An isoleucine in a loop, met by three side chains of the starting binder, marks this site on a RelE/StbE family mRNA interferase toxin from a type II toxin-antitoxin system of Turicimonas muris. All structures and binding effects described here are computed, and none has been measured.

The target sequence is: MKEFVASSRLKKDIKLAKKRHKDLTLFKEIVRLLMSEQPLPASVKDHLLIGNWAGYRELHLEPDFLFIYENRPEQIYGIRLGSHSDLF

The starting design, a 69-residue minibinder, is: QPLTPEESYKANQIYASGSEEALKKLGKKVFKKYVKAFKEAYKKQPEKFVDQDLKNFEEFIKKYKKVNQ

Structure prediction before any mutation:
């Protein structure tokens, strides 16, 4: 089971999502699946990012609620959580 | 000529959607840049990729050619 490590910015993103009353239930389940190296639901459309975000992965908790992370050998490194406008 | 941040954002969104309608809006120059960038990223760090990434990439190319021929 991989460790989950949140970046400093992800910690702030999570606080902001809570202030906005976003439901984090799916986010928590996705993190659990990533740590366990289990398949993610096809509906979140987990995919690699290319270009200036090369090496990172993105998935959609909602159409405009994204989680960006890095899949490392021994940890899932959480980068950002938010809308397209928050992140890009 | 690498993808700009704006091109990366648009191309990644179109790639993720898999929509033929969105693929019609992806210009040929950006498509070629994305294909090149994907191949270069794989050569540089193949361990970052899972099998589904490669399948999605092949489907992306196939769909792009289908809707833009």
């Amino acid at each position: 089971m991989k460790e989950f490590v949140a970046s400093s910015r992800l910690k702030k993103d999570i606080k902001l999502a809570k202030k906005r009353h976003k439901d984090l239930t799916l986010f928590k389940e996705i993190v659990r699946l990533l740590m366990s190296e289990q398949p993610l639901p096809a509906s979140v459309k987990d995919h690699l990012l290319i270009g200036n975000w090369a090496g990172y992965r993105e998935l959609h908790l909602e159409p405009d609620f994204l989680f960006i992370y890095e899949n490392r050998p021994e940890q899932i490194y959480g980068i950002r959580l938010g809308s397209h406008s928050d992140l890009f | 000529q690498p993808l700009t941040p704006e091109e990366s954002y648009k191309a990644n969104q179109i790639y993720a959607s898999g929509s033929e309608e969105a693929l019609k809006k992806l210009g040929k120059k950006v498509f070629k840049k994305y294909v090149k960038a994907f191949k270069e990223a794989y050569k540089k760090q193949p361990e970052k990729f899972v099998d589904q990434d490669l399948k999605n990439f092949e489907e992306f190319i196939k769909k792009y050619k289908k809707v833009n021929q």

That isoleucine is target Ile50. Binder Tyr34 and Phe38, in helix 3, rest against it, while Asn12, in helix 1, hydrogen-bonds to its backbone. Binder Lys48 and Asp53 form salt bridges with target Glu70 and Arg57, respectively. Below, residues belong to the binder unless marked as the target's. Each trial modifies the current lead, meaning the best design so far.

Are Ser8 to Asp, Asn12 to Tyr and Tyr15 to Leu, all in helix 1, together likely to harm binding?

Prediction: Yes, likely very harmful. Asp8 gives up a hydrogen bond to target Asn52 and lies near the like charge of target Glu58. Tyr12 bonds to the target backbone at Lys45 instead of Ile50, Leu15 loses target His47, and the binder shifts. Repulsion and added bulk may both contribute.

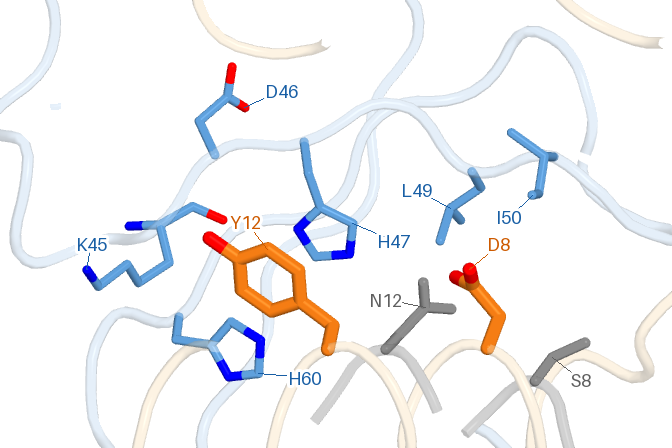
Asn12 to Tyr and Ser8 to Asp near target Lys45, His47 and Ile50, with the old binder laid onto the new pose (old side chains gray, new orange, target blue). Throughout, dashed lines are the polar contacts of just the one model drawn; the description keeps to bonds found in a majority of the models.

Will Ser8 to Tyr with Ala16 to Ser let the modelled binder engage the target more strongly?

Prediction: No, less strongly. Ser16 still touches target His47. Tyr8 drops the bond to target Asn52 and bonds to the backbone of target Ile50, while Asn12 turns to other partners. The large ring seems to displace a useful neighbor.

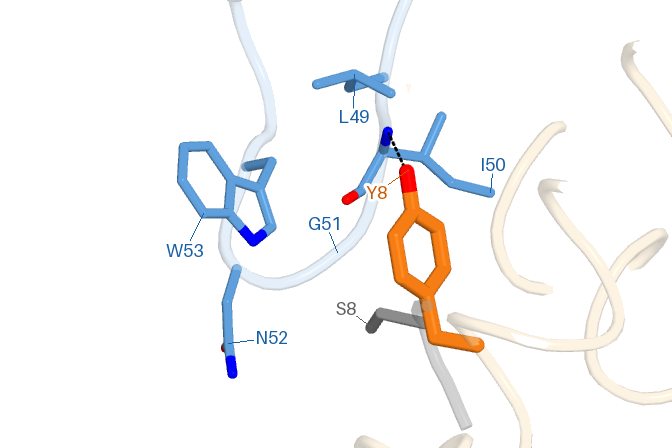
Ser8 to Tyr beside target Ile50, Asn52 and Trp53.

Can the Gln13 to Arg variant be expected to out-bind the current lead?

Prediction: Yes, it can, and it becomes the current lead. In helix 1, Gln13 hydrogen-bonds to target His84. Arg13 lies against that histidine and forms a salt bridge with target Glu58, so its length and positive charge probably suit this spot.

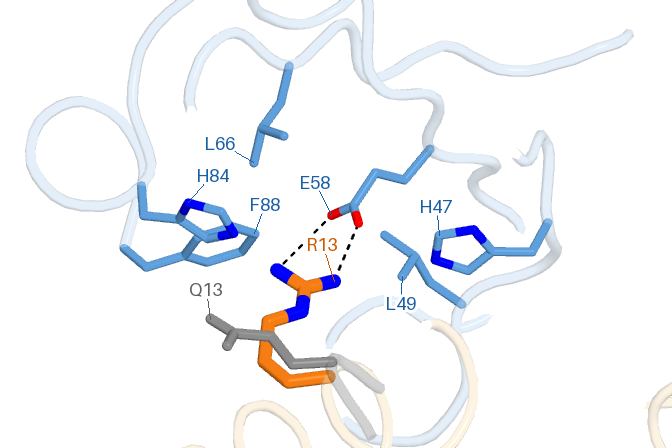
Gln13 to Arg with target Glu58 and His84.

Would Ala16 to Lys be a predicted gain or loss for binding?

Prediction: A loss. This helix 1 position exchanges contact with target His47 for target His60. A long, charged side chain may fit beside the first histidine less well than a compact one.

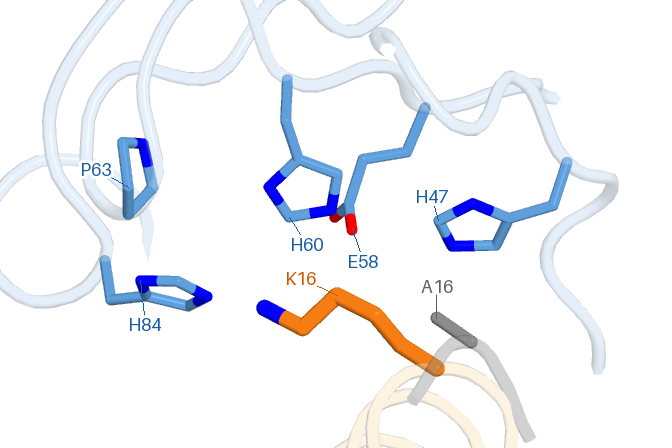
Ala16 to Lys with target His47 and His60.

Does Arg13 to Leu give the target a stronger predicted partner than the current lead?

Prediction: No, a weaker one. Leucine keeps the contact with target His84 but cannot form the salt bridge to target Glu58, which suggests that nonpolar contact alone is a poor substitute here.

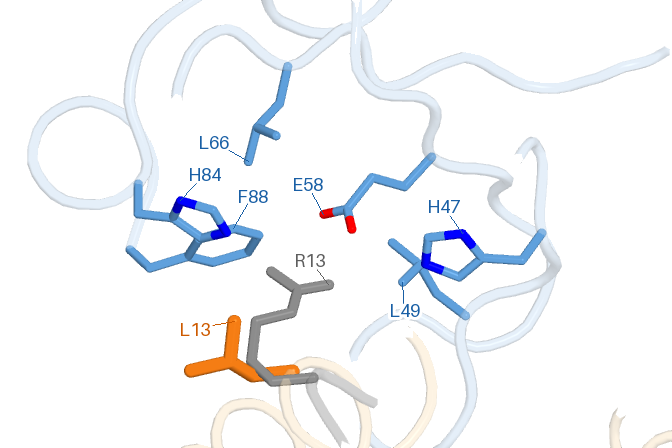
Arg13 to Leu near target Glu58 and His84.

Is combining Asn12 to Leu, Tyr34 to Ile and Asp53 to Leu likely to harm binding?

Prediction: Yes, likely very harmful. No reliable pose emerges, so the new contacts are unknown. The replacements remove the amide and one ring that meet target Ile50, along with the helix 4 charge that pairs with target Arg57. Any of these losses could matter.

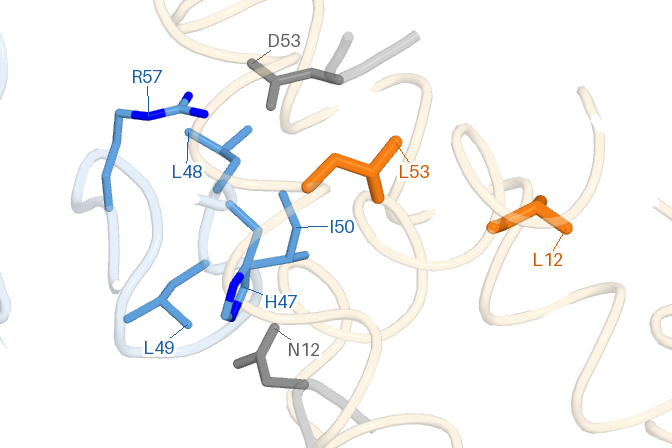
Asn12 to Leu and Asp53 to Leu, laid onto the earlier pose near target Ile50 and Arg57.

Will Leu3 to His strengthen the binder's computed hold on the target?

Prediction: No, it weakens it greatly. Leu3, in the loop before helix 1, rests on target Gly51, whereas the variant cannot be placed with confidence. Glycine leaves the backbone exposed, and leucine may cover it better than the more polar histidine.

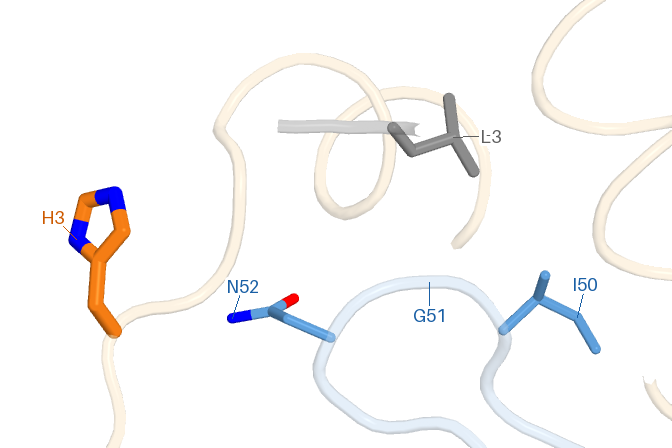
Leu3 to His, superimposed on the earlier pose beside target Gly51.

Can a variant with Tyr9 to Gln and Asp53 to Gln be expected to out-bind the current lead?

Prediction: No, it falls far short. Its placement is uncertain. Gone are the helix 1 ring that touches target Phe88 and the charge that pairs with target Arg57, and their effects cannot be separated.

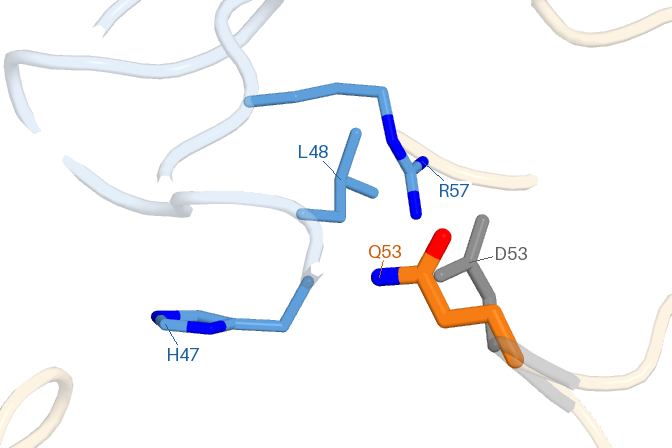
Asp53 to Gln, laid onto the earlier pose near target Leu48 and Arg57.

Would Ala16 to Val with Ala41 to Leu be a gain or a loss for modelled binding?

Prediction: A gain, and both join Arg13 in the current lead. Val16 keeps target His47 and adds target Lys45. In helix 3, Ala41 only grazes target Ile50, whereas Leu41 settles against target Leu48 and Ala54. Lys48 and Asp53 also gain hydrogen bonds to the target. The larger nonpolar side chains plausibly fill spare room, though neither is tested alone.

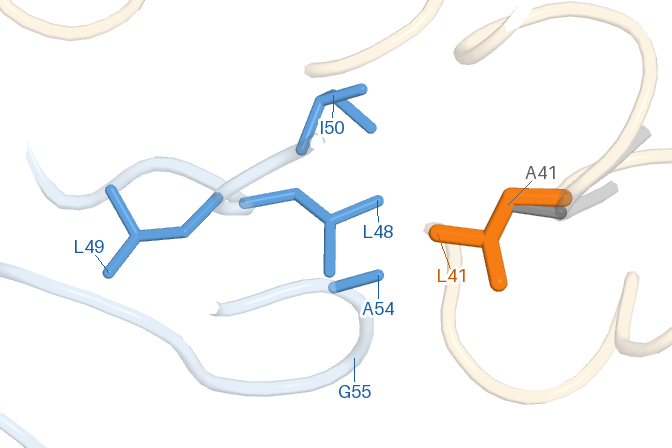
Ala41 to Leu with target Leu48, Ile50 and Ala54.

Do Pro5 to Glu, Lys28 to Asn and Asp53 to Met make a stronger predicted partner for the target?

Prediction: No, a far weaker one. There is no dependable pose. In the current lead, Pro5 touches target Asn52, Lys28 has no lasting contact, and Asp53 engages target Arg57 and the backbone of target Leu48. Losing the aspartate is again a suspect, but so is losing the proline.

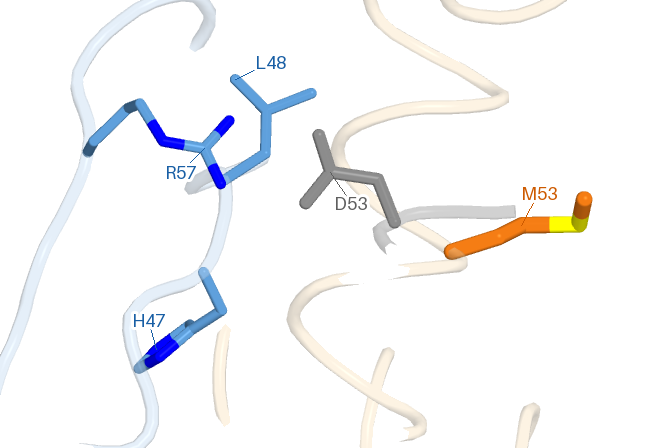
Asp53 to Met, superimposed on the earlier pose by target Leu48 and Arg57.

Are Ser8 to Tyr, Val16 to Ser and Val50 to Thr together likely to harm binding?

Prediction: Yes, likely very harmful. Tyr8 touches target Ile50 and Gly51 but forfeits the hydrogen bonds to target Asn52, and Leu3 leaves target Gly51. Ser16 loses target Lys45, while loop position 50 still only brushes target Arg57. Crowding at position 8 may be part of the cost.

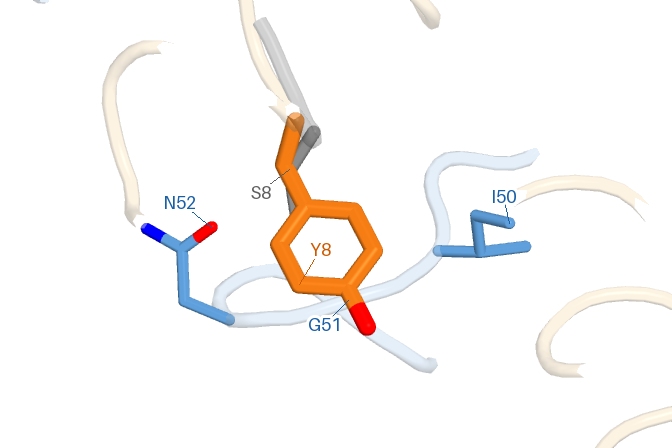
Ser8 to Tyr against target Ile50, Gly51 and Asn52.

Will Lys66 to Glu let the modelled binder engage more strongly?

Prediction: No, about as strongly, and Lys66 stays. Neither side chain at this helix 4 position makes steady contact with the target, which probably explains why reversing the charge matters so little.

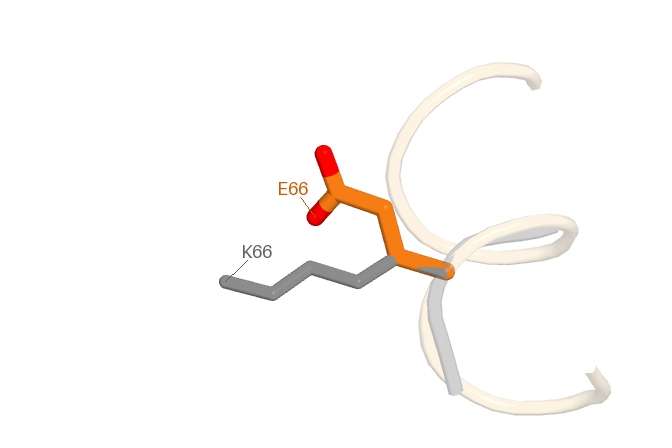
Lys66 to Glu, with no target residue close enough to draw.

Can Leu3 to Lys with Arg13 to Ile beat the current lead in predicted binding?

Prediction: No, the pair falls far short. Lys3 leaves target Gly51 and only skims target Asn52 and Trp53. Ile13 loses arginine's contacts with target Glu58 and Phe88. The binder shifts, and Asn12 and Asp53 lose their bonds to the target backbone, so the disturbance appears to spread.

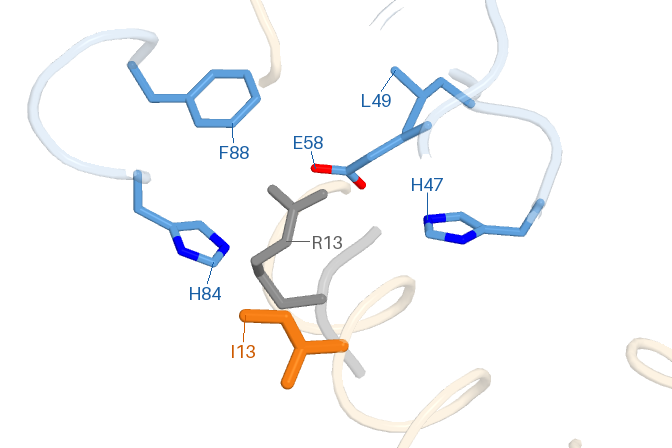
Arg13 to Ile near target Glu58, His84 and Phe88.

Would Tyr9 to Asp with Asp53 to Tyr be a computed gain or loss for binding?

Prediction: A large loss. The variant has no trustworthy pose. Aspartate seems a poor replacement for a ring lying against target His84 and Phe88, and tyrosine cannot supply the salt bridge to target Arg57.

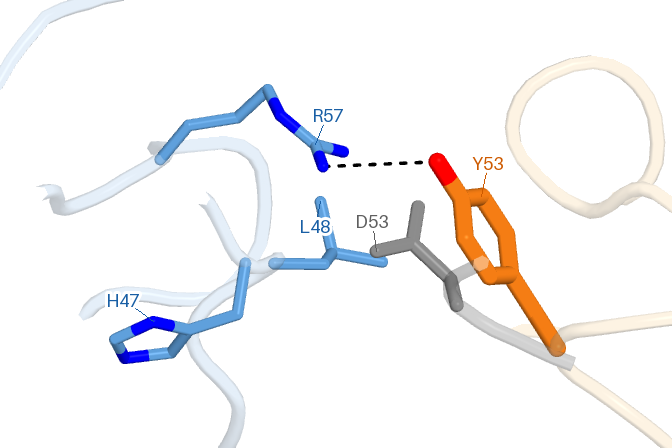
Asp53 to Tyr with target His47, Leu48 and Arg57.

Do Tyr15 to Leu and Phe38 to Tyr give the target a stronger predicted partner?

Prediction: No, an equivalent one, and neither is kept. Tyr38 meets target Ile50 as phenylalanine does. Leu15 loses target His47, and Arg13 trades its salt bridge for a bond to the backbone of target Pro63. The Tyr15 contact appears dispensable.

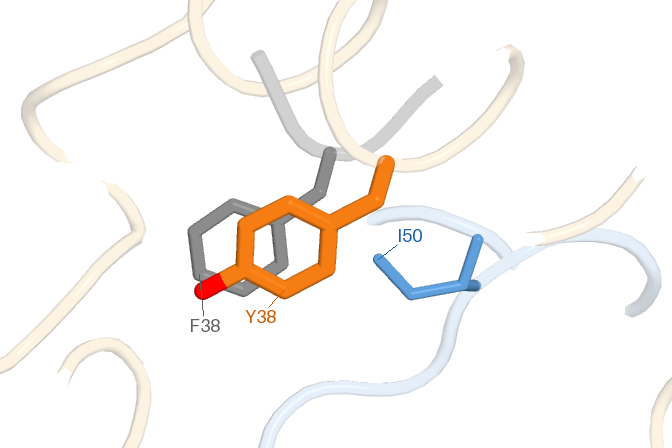
Phe38 to Tyr beside target Ile50.

Is Pro5 to Glu with Ser8 to Tyr likely to harm binding?

Prediction: Yes, likely very harmful. Glu5 gains a hydrogen bond to target Asn52, but Tyr8 abandons that residue for target Leu49 and Ile50. Asn12 loses its hold on both of these, and Leu3 loses target Gly51. Once more, tyrosine seems to crowd out its neighbors.

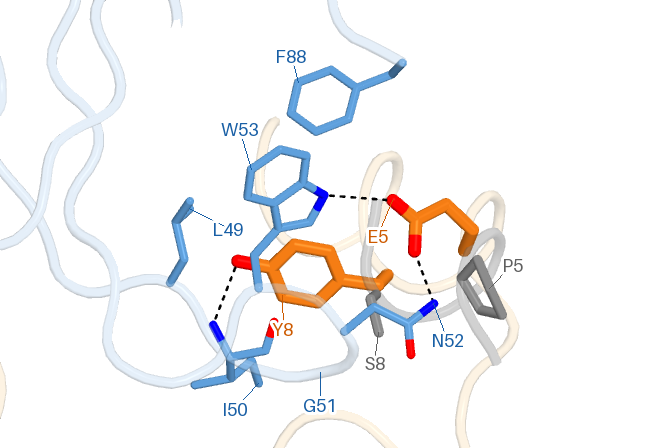
Ser8 to Tyr and Pro5 to Glu near target Leu49, Ile50 and Asn52.

Will Tyr9 to Val, Tyr15 to Met and Lys28 to Glu let the modelled binder engage more strongly?

Prediction: Yes, more strongly, and all three enter the current lead. Val9 keeps target Phe88 but loses target His84, Met15 loses target His47, and position 28, in helix 3, remains without a steady partner. Arg13 also loses its salt bridge. These contacts do not explain the gain.

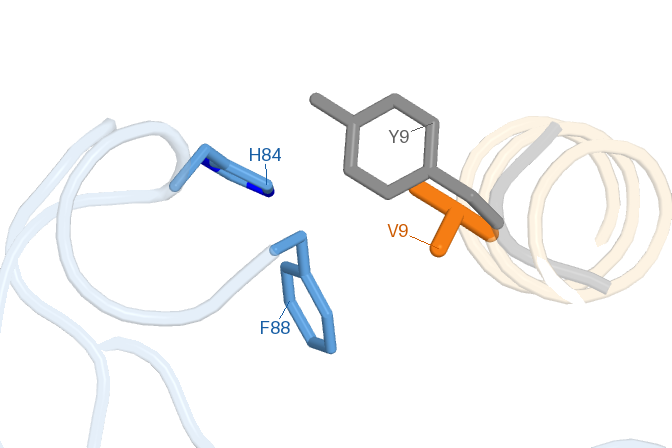
Tyr9 to Val with target His84 and Phe88.

Can a variant with Val9 to Ile and Val50 to Thr be expected to out-bind the current lead?

Prediction: No, it ties and is not kept. Ile9 still rests on target Phe88, and Thr50 remains at the edge of target Arg57, though Leu41 loses target Leu48. Both replacements preserve a branched shape, which may explain the tolerance.

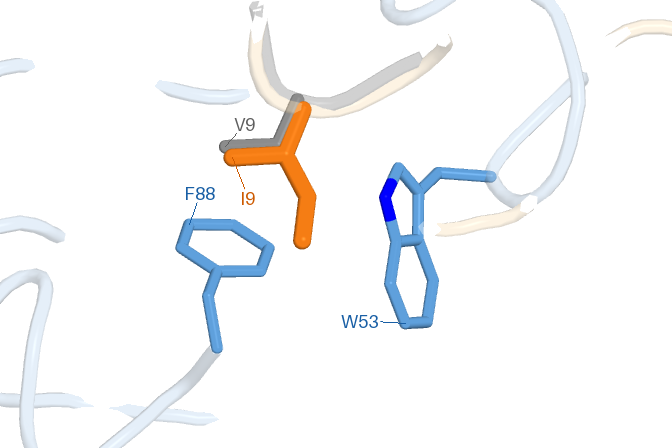
Val9 to Ile near target Trp53 and Phe88.

The best design overall carries Tyr9 to Val, Gln13 to Arg, Tyr15 to Met, Ala16 to Val, Lys28 to Glu and Ala41 to Leu. It is predicted to bind far better than the starting design, with a confidently modelled interface.

Its sequence is: QPLTPEESVKANRIMVSGSEEALKKLGEKVFKKYVKAFKELYKKQPEKFVDQDLKNFEEFIKKYKKVNQ

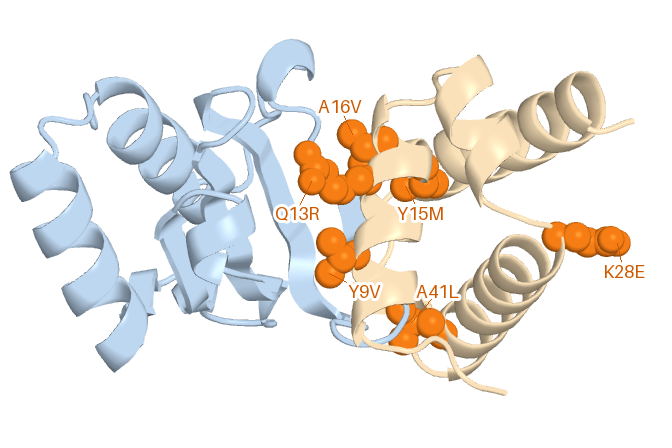
The whole final complex, with the target pale blue, the binder pale orange and side chains that differ from the start as orange spheres.

The predictions favor a binder that surrounds the target stretch from Leu48 to Asn52. Leu3 and Pro5 cover target Gly51 and Asn52, aromatic rings at 34 and 38 meet target Ile50, and nonpolar Leu41 and Phe49 meet target Leu48. Small, polar Ser8 and Asn12 hydrogen-bond to the backbone of this stretch.

Around that core, they favor a nonpolar side chain at 9 against target Phe88, a compact one such as valine at 16, and arginine at 13 beside target His84, although its salt bridge need not persist. Lys48 and Asp53 complement the charges of target Glu70 and Arg57. Positions 15 and 66 appear tolerant.

Single replacements argue against histidine at 3, leucine at 13 and lysine at 16. Tyrosine at 8 and the loss of Asn12 or Asp53 are tested only alongside other replacements, but every such variant is predicted to bind worse, so these too are best avoided.